# Mutations in a minibinder against a Cyanophyceae rhodanese

Target, thiosulfate sulfurtransferase (rhodanese), possibly a single domain: MIDRLADDYRDRAKVFKLDLDSNKPVAKRFGIKSIPAVMVFKQGKLIETLVGVKPYEEFTAAVERQL

Starting binder, 94 residues: SNSISDLADSMREANVPPGGKAAEAAAKMPLNKINADRLLLYYAIAKSMRKNEKDKKDRRELRRMMKILELFLKKFAKKDPEIKEVLEDLIASQ

The target site centred on a hydrophobic patch of strand residues F16, M39, F41 and L46, beside helical V26 and F30. Polar and charged residues lined its rim. Binder helix 3 lay across the patch, with helices 1 and 5 adding contacts. All structures and outcomes here were computed, not measured.

## Y42->L and S48->D

The Y42->L, S48->D variant was predicted to associate less readily than the running best, the starting design. Binder Y42 had touched target F41 and hydrogen-bonded to the G44 backbone, whereas leucine made no lasting contact. Aspartate kept serine's hydrogen bonds but lost its packing against target L18 and D19.

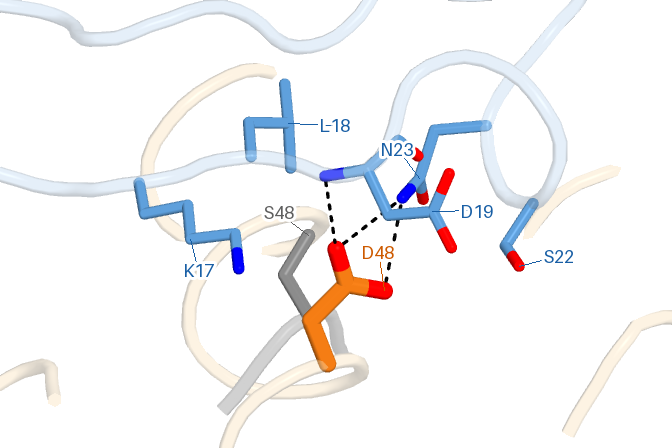
S48->D near target D19 and N23, with the old side chain gray, the new one orange and target residues blue. In every panel, a dashed line is a polar contact in that particular model; the text follows the consensus of the predictions, so the two can differ.

## D6->S and A44->E

Consider D6->S with A44->E: predicted affinity fell far below the running best, and the binder could not be placed reliably. Serine removed the charge that had paired with target R10, while glutamate may have crowded target N23 and V26, where alanine had fitted.

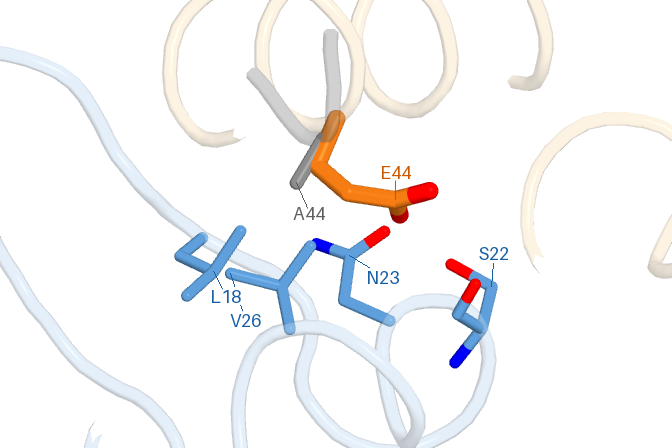
A44->E near target N23 and V26.

## L41->Y and K47->Q

Following L41->Y and K47->Q, the modelled complex showed greatly impaired binding. Tyrosine reached target V26 but lost leucine's contact with F41, perhaps fitting the hydrophobic patch poorly. Glutamine gave up lysine's hydrogen bond to the target S22 backbone.

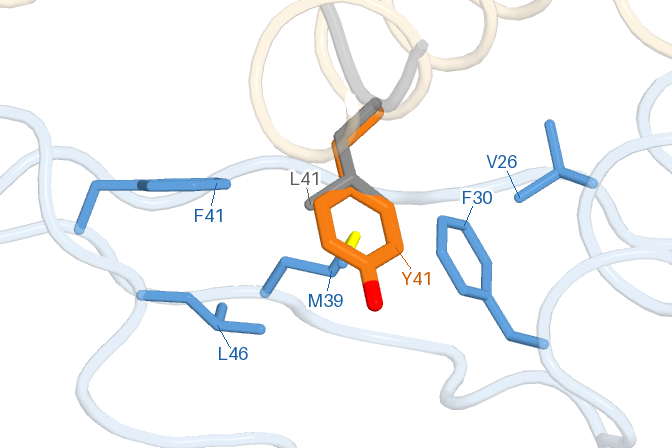
L41->Y among target V26, F30 and F41.

## L7->A and L41->I

The L7->A, L41->I variant was predicted to associate far less readily, with no dependable binding mode. Binder L7 had rested on target F16, and L41 on target F30, M39, F41 and L46. Shortening one and moving the other's branch point may have loosened this packing.

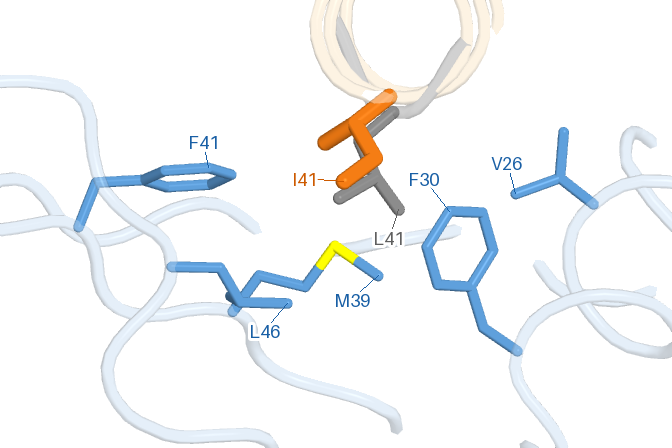
L41->I, overlaid on the earlier pose, near target F30 and M39.

## D37->P and I45->L

Consider D37->P with I45->L: computed affinity dropped sharply, and the binder's placement became uncertain. Proline removed the charge facing target R29 and could have distorted helix 3. Leucine may have fitted target F16, M39 and F41 less well than isoleucine.

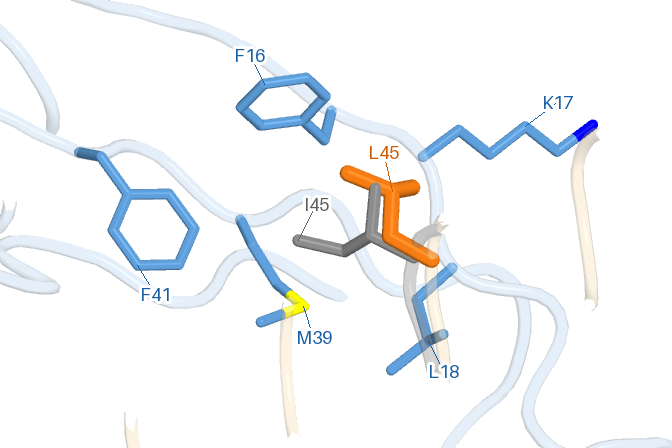
I45->L near target F16, M39 and F41.

## I45->M and S48->H

Following I45->M and S48->H, predicted binding was much weaker, without a well-defined complex. Flexible methionine replaced a branched residue over the hydrophobic patch. Histidine may have been too large where serine had hydrogen-bonded to target N23 and the D19 backbone.

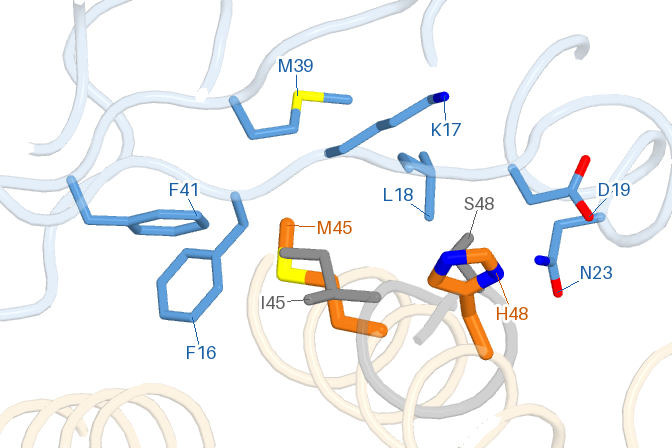
I45->M and S48->H near target F16, D19 and N23.

## L7->I and I45->Y

The L7->I, I45->Y variant was expected to associate far less readily, and its orientation was unresolved. Both original side chains had touched target F16, so altered branching and a bulky phenol plausibly disturbed the fit around that ring.

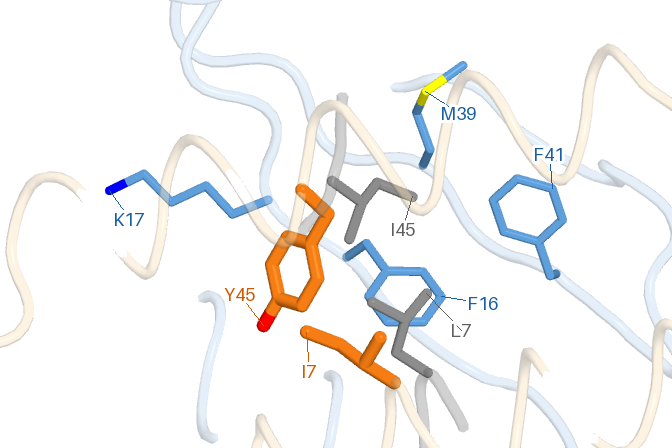
L7->I and I45->Y near target F16 and F41.

## E13->D and D37->G

Consider E13->D with D37->G: predicted affinity was greatly lowered, leaving no trustworthy arrangement to inspect. The original acids had formed salt bridges with target K14 and R29, respectively. Aspartate offered less reach than glutamate, while glycine removed a charge and may have destabilized the helix.

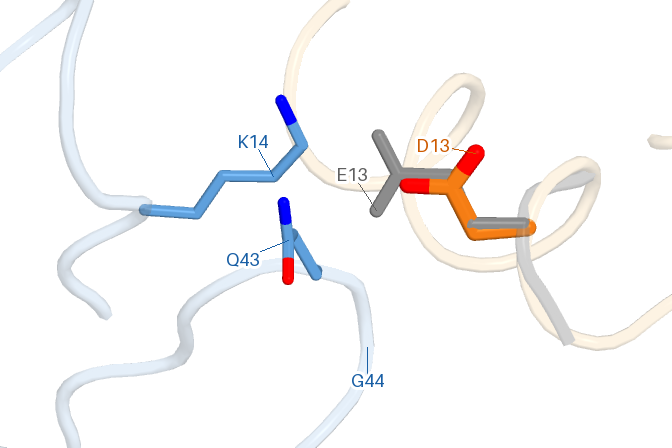
E13->D near target K14, Q43 and G44.

## L7->H and S10->H

Following L7->H and S10->H, modelled binding was severely impaired and the docking uncertain. Binder L7 had packed against target F16, while S10 only grazed target K14 and F16. Two polar rings may have been hard to accommodate there.

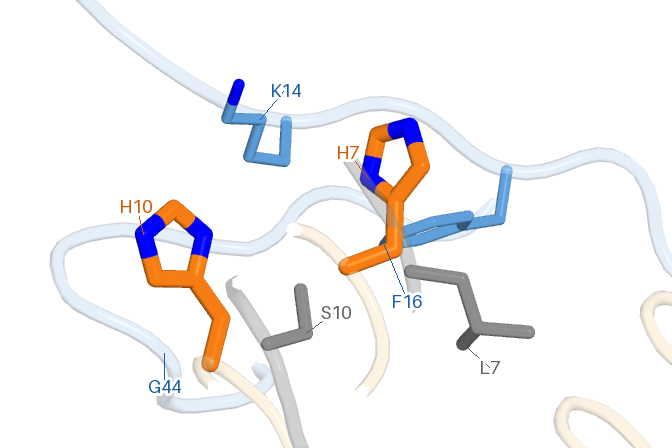
L7->H and S10->H near target K14 and F16.

## Y42->N and A44->T

The Y42->N, A44->T variant was predicted to associate far less readily. Asparagine lost tyrosine's hold on target F41 and G44. Threonine touched target L18 instead of N23 and V26, and the backbone hydrogen bond to N23 disappeared, suggesting a local shift.

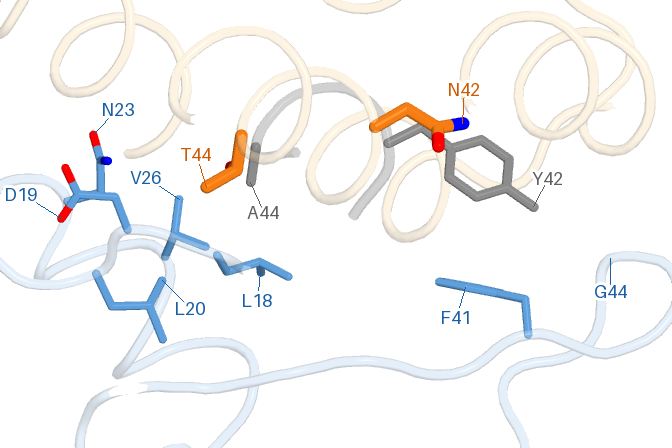
Y42->N and A44->T near target L18, N23 and F41.

## S3->A and D9->E

Consider S3->A with D9->E: predicted affinity was essentially unchanged, and the starting design remained the running best. Alanine, like serine, only brushed target F16. Glutamate added a salt bridge to target K14 without evident benefit, possibly because water competes for charges at the rim.

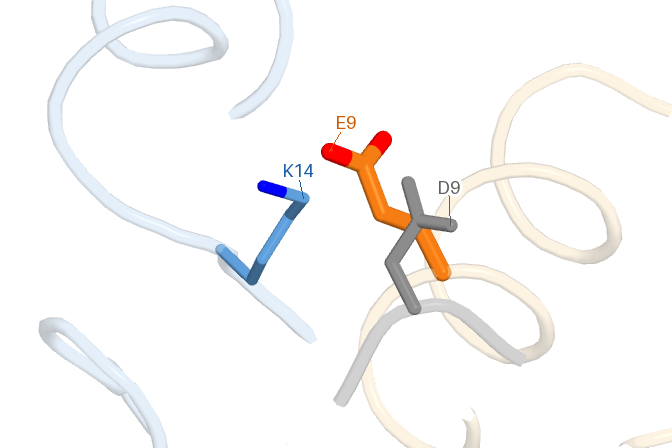
D9->E beside target K14.

## R38->F and L41->I

Following R38->F and L41->I, computed binding was far weaker. Phenylalanine reached target F41 but lost arginine's hydrogen bond to the G44 backbone. Isoleucine kept target F30 and F41 while losing M39 and L46, suggesting that leucine's shape covered the patch better.

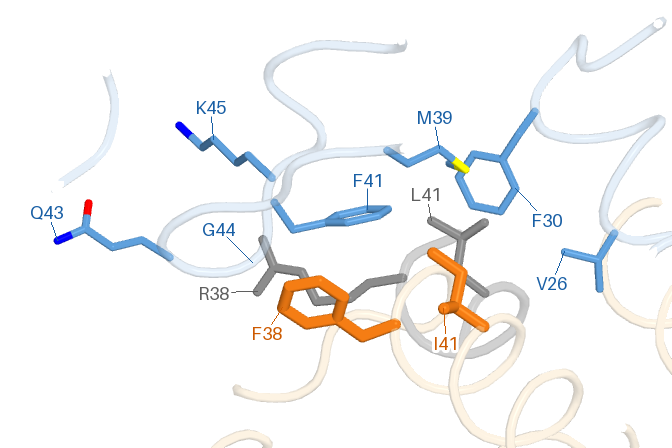
R38->F and L41->I near target F30, F41 and G44.

## E82->P and V86->S

The E82->P, V86->S variant was predicted to associate about as readily as the running best and was not kept. It lost a salt bridge to target R29 and most contact with target P25, so these helix 5 contacts appeared dispensable.

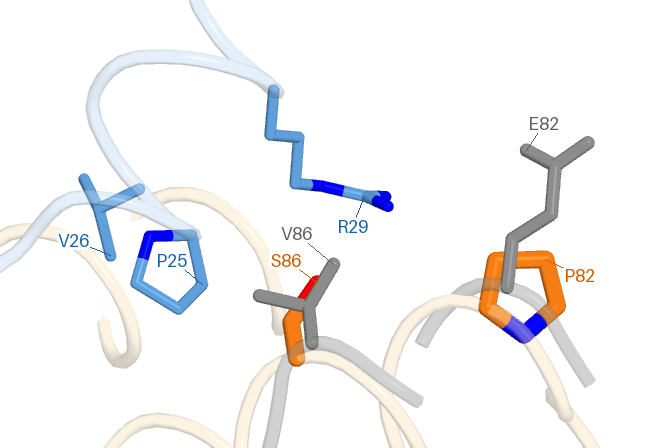
E82->P and V86->S near target P25 and R29.

## S3->A and S10->T

Consider S3->A with S10->T: predicted affinity was raised, and this variant became the running best. Binder A3 stayed marginal, but threonine packed against target F16, F41 and G44, where serine had made little contact. Its extra methyl may have filled a gap, although the mutation was never tested alone. The gain came despite binder E13 losing its salt bridge to target K14.

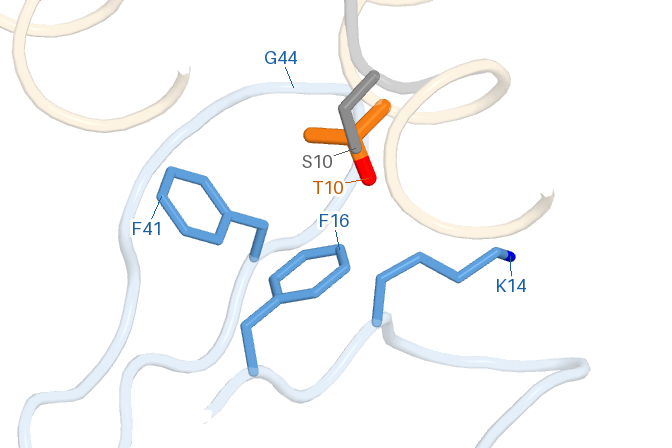
S10->T near target F16, F41 and G44.

## I45->F and S48->V

Following I45->F and S48->V, modelled binding was impaired relative to the new running best. Phenylalanine spread onto target K17, L18 and M39, but valine could not make serine's hydrogen bonds to target N23 and the D19 backbone. Binder A44 also lost its backbone bond to target N23. The added packing apparently did not compensate.

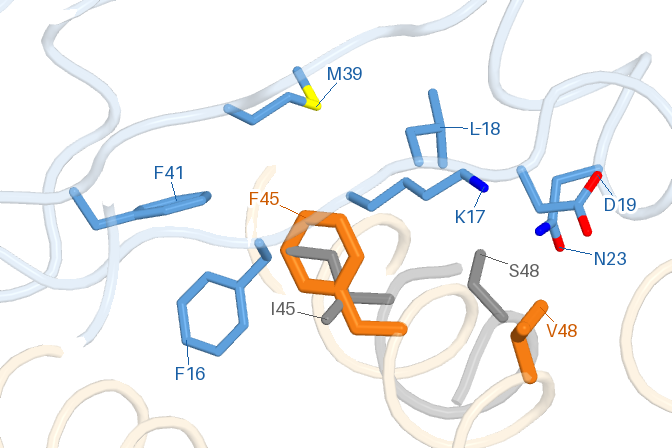
I45->F and S48->V near target F16, D19 and N23.

## Y42->F and S48->T

The Y42->F, S48->T variant was predicted to associate more readily and became the running best. Phenylalanine stayed against target F41 without tyrosine's hydrogen bond. Threonine preserved serine's hydrogen bonds and added packing on target K17. Keeping that hydroxyl while adding a methyl plausibly helped, though either mutation could have been responsible.

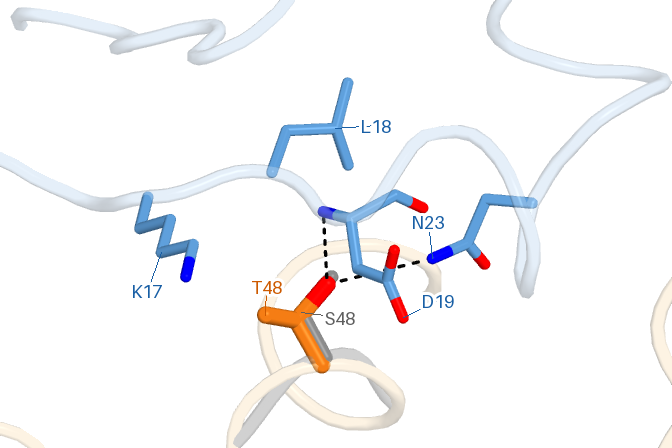
S48->T near target K17, D19 and N23.

## T10->V and K33->R

Consider T10->V with K33->R: computed affinity was lowered. Valine retained threonine's packing on target F16 and F41 and added K14. Binder K33 had sat near the like charge of target R29, while arginine made no persistent contact. These changes did not explain the decline.

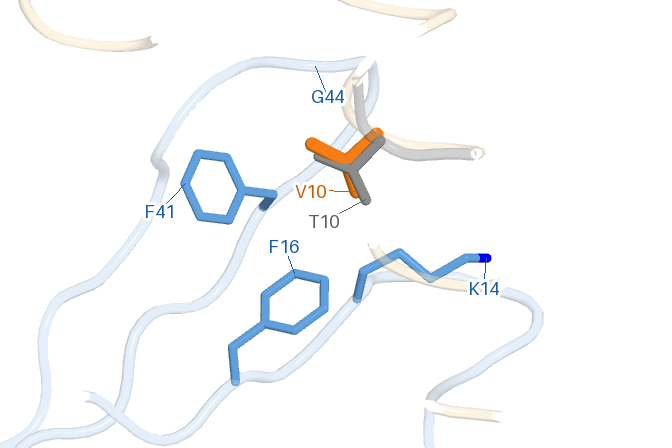
T10->V near target K14, F16 and F41.

## R38->P and A44->S

Following R38->P and A44->S, the complex showed impaired predicted binding. Serine kept alanine's contacts and added a hydrogen bond to target N23. Proline lost arginine's bond to the target G44 backbone and may have strained helix 3.

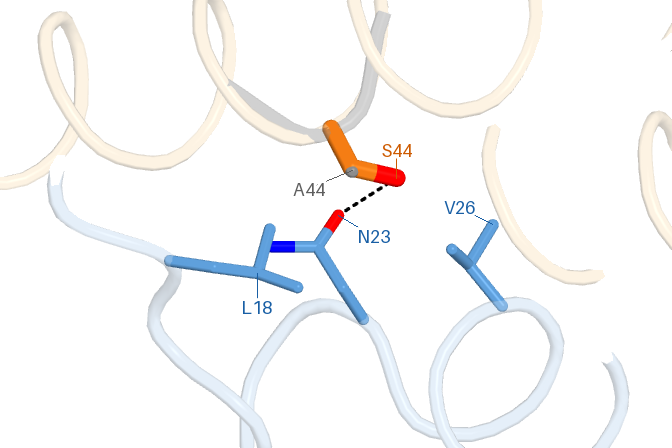
A44->S near target N23 and V26.

## D37->R and A44->V

The D37->R, A44->V variant was expected to associate far less readily than the running best. Arginine reversed the charge that had paired with target R29. Valine added contact with target L18 but lost the backbone hydrogen bond to N23, as threonine had, suggesting little room for branching.

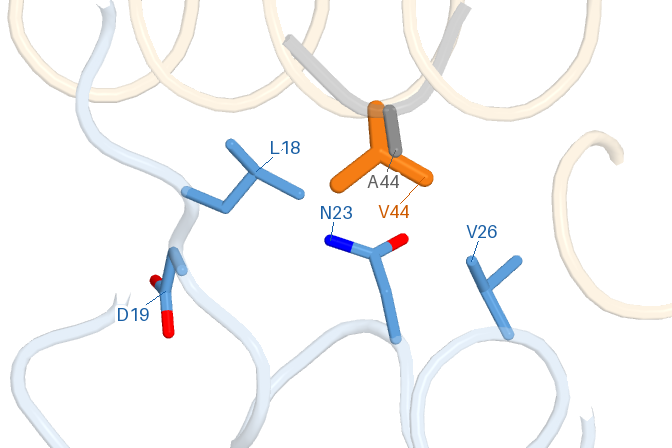
A44->V near target L18, N23 and V26.

## S3->A, S10->T, Y42->F and S48->T together

The overall best design carried these four mutations and was predicted to bind far better than the start.

Its sequence: SNAISDLADTMREANVPPGGKAAEAAAKMPLNKINADRLLLFYAIAKTMRKNEKDKKDRRELRRMMKILELFLKKFAKKDPEIKEVLEDLIASQ

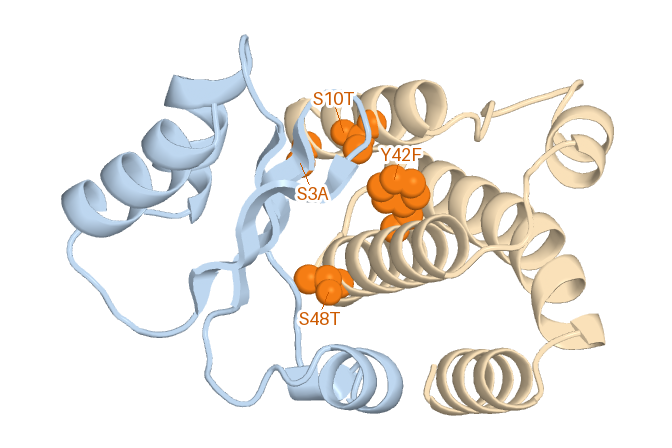
The whole final complex, with the target pale blue, the binder pale orange and the mutated side chains as orange spheres.

## What the predictions favored

The predictions favored closely fitted hydrophobic residues on binder helix 3: L41 and I45 over the target's F16, F30, M39 and F41 patch, and an aromatic ring at binder position 42. On helix 1, L7 and T10 extended the cover over target F16.

Around that core, they favored a small residue at binder position 44 and a compact hydroxyl-bearing one at 48, preserving hydrogen bonds to target N23 and the D19 backbone. The best design also kept acidic D6 and D37 opposite target R10 and R29. Binder positions 3, 9, 82 and 86 tolerated the changes tried.

The predictions argued against reshaping binder L7, L41 or I45, adding bulk at 44, removing the hydroxyl at 48 or the acid at 37, and putting proline or glycine in helix 3. Because mutations always came in pairs, each single-position preference remains an inference.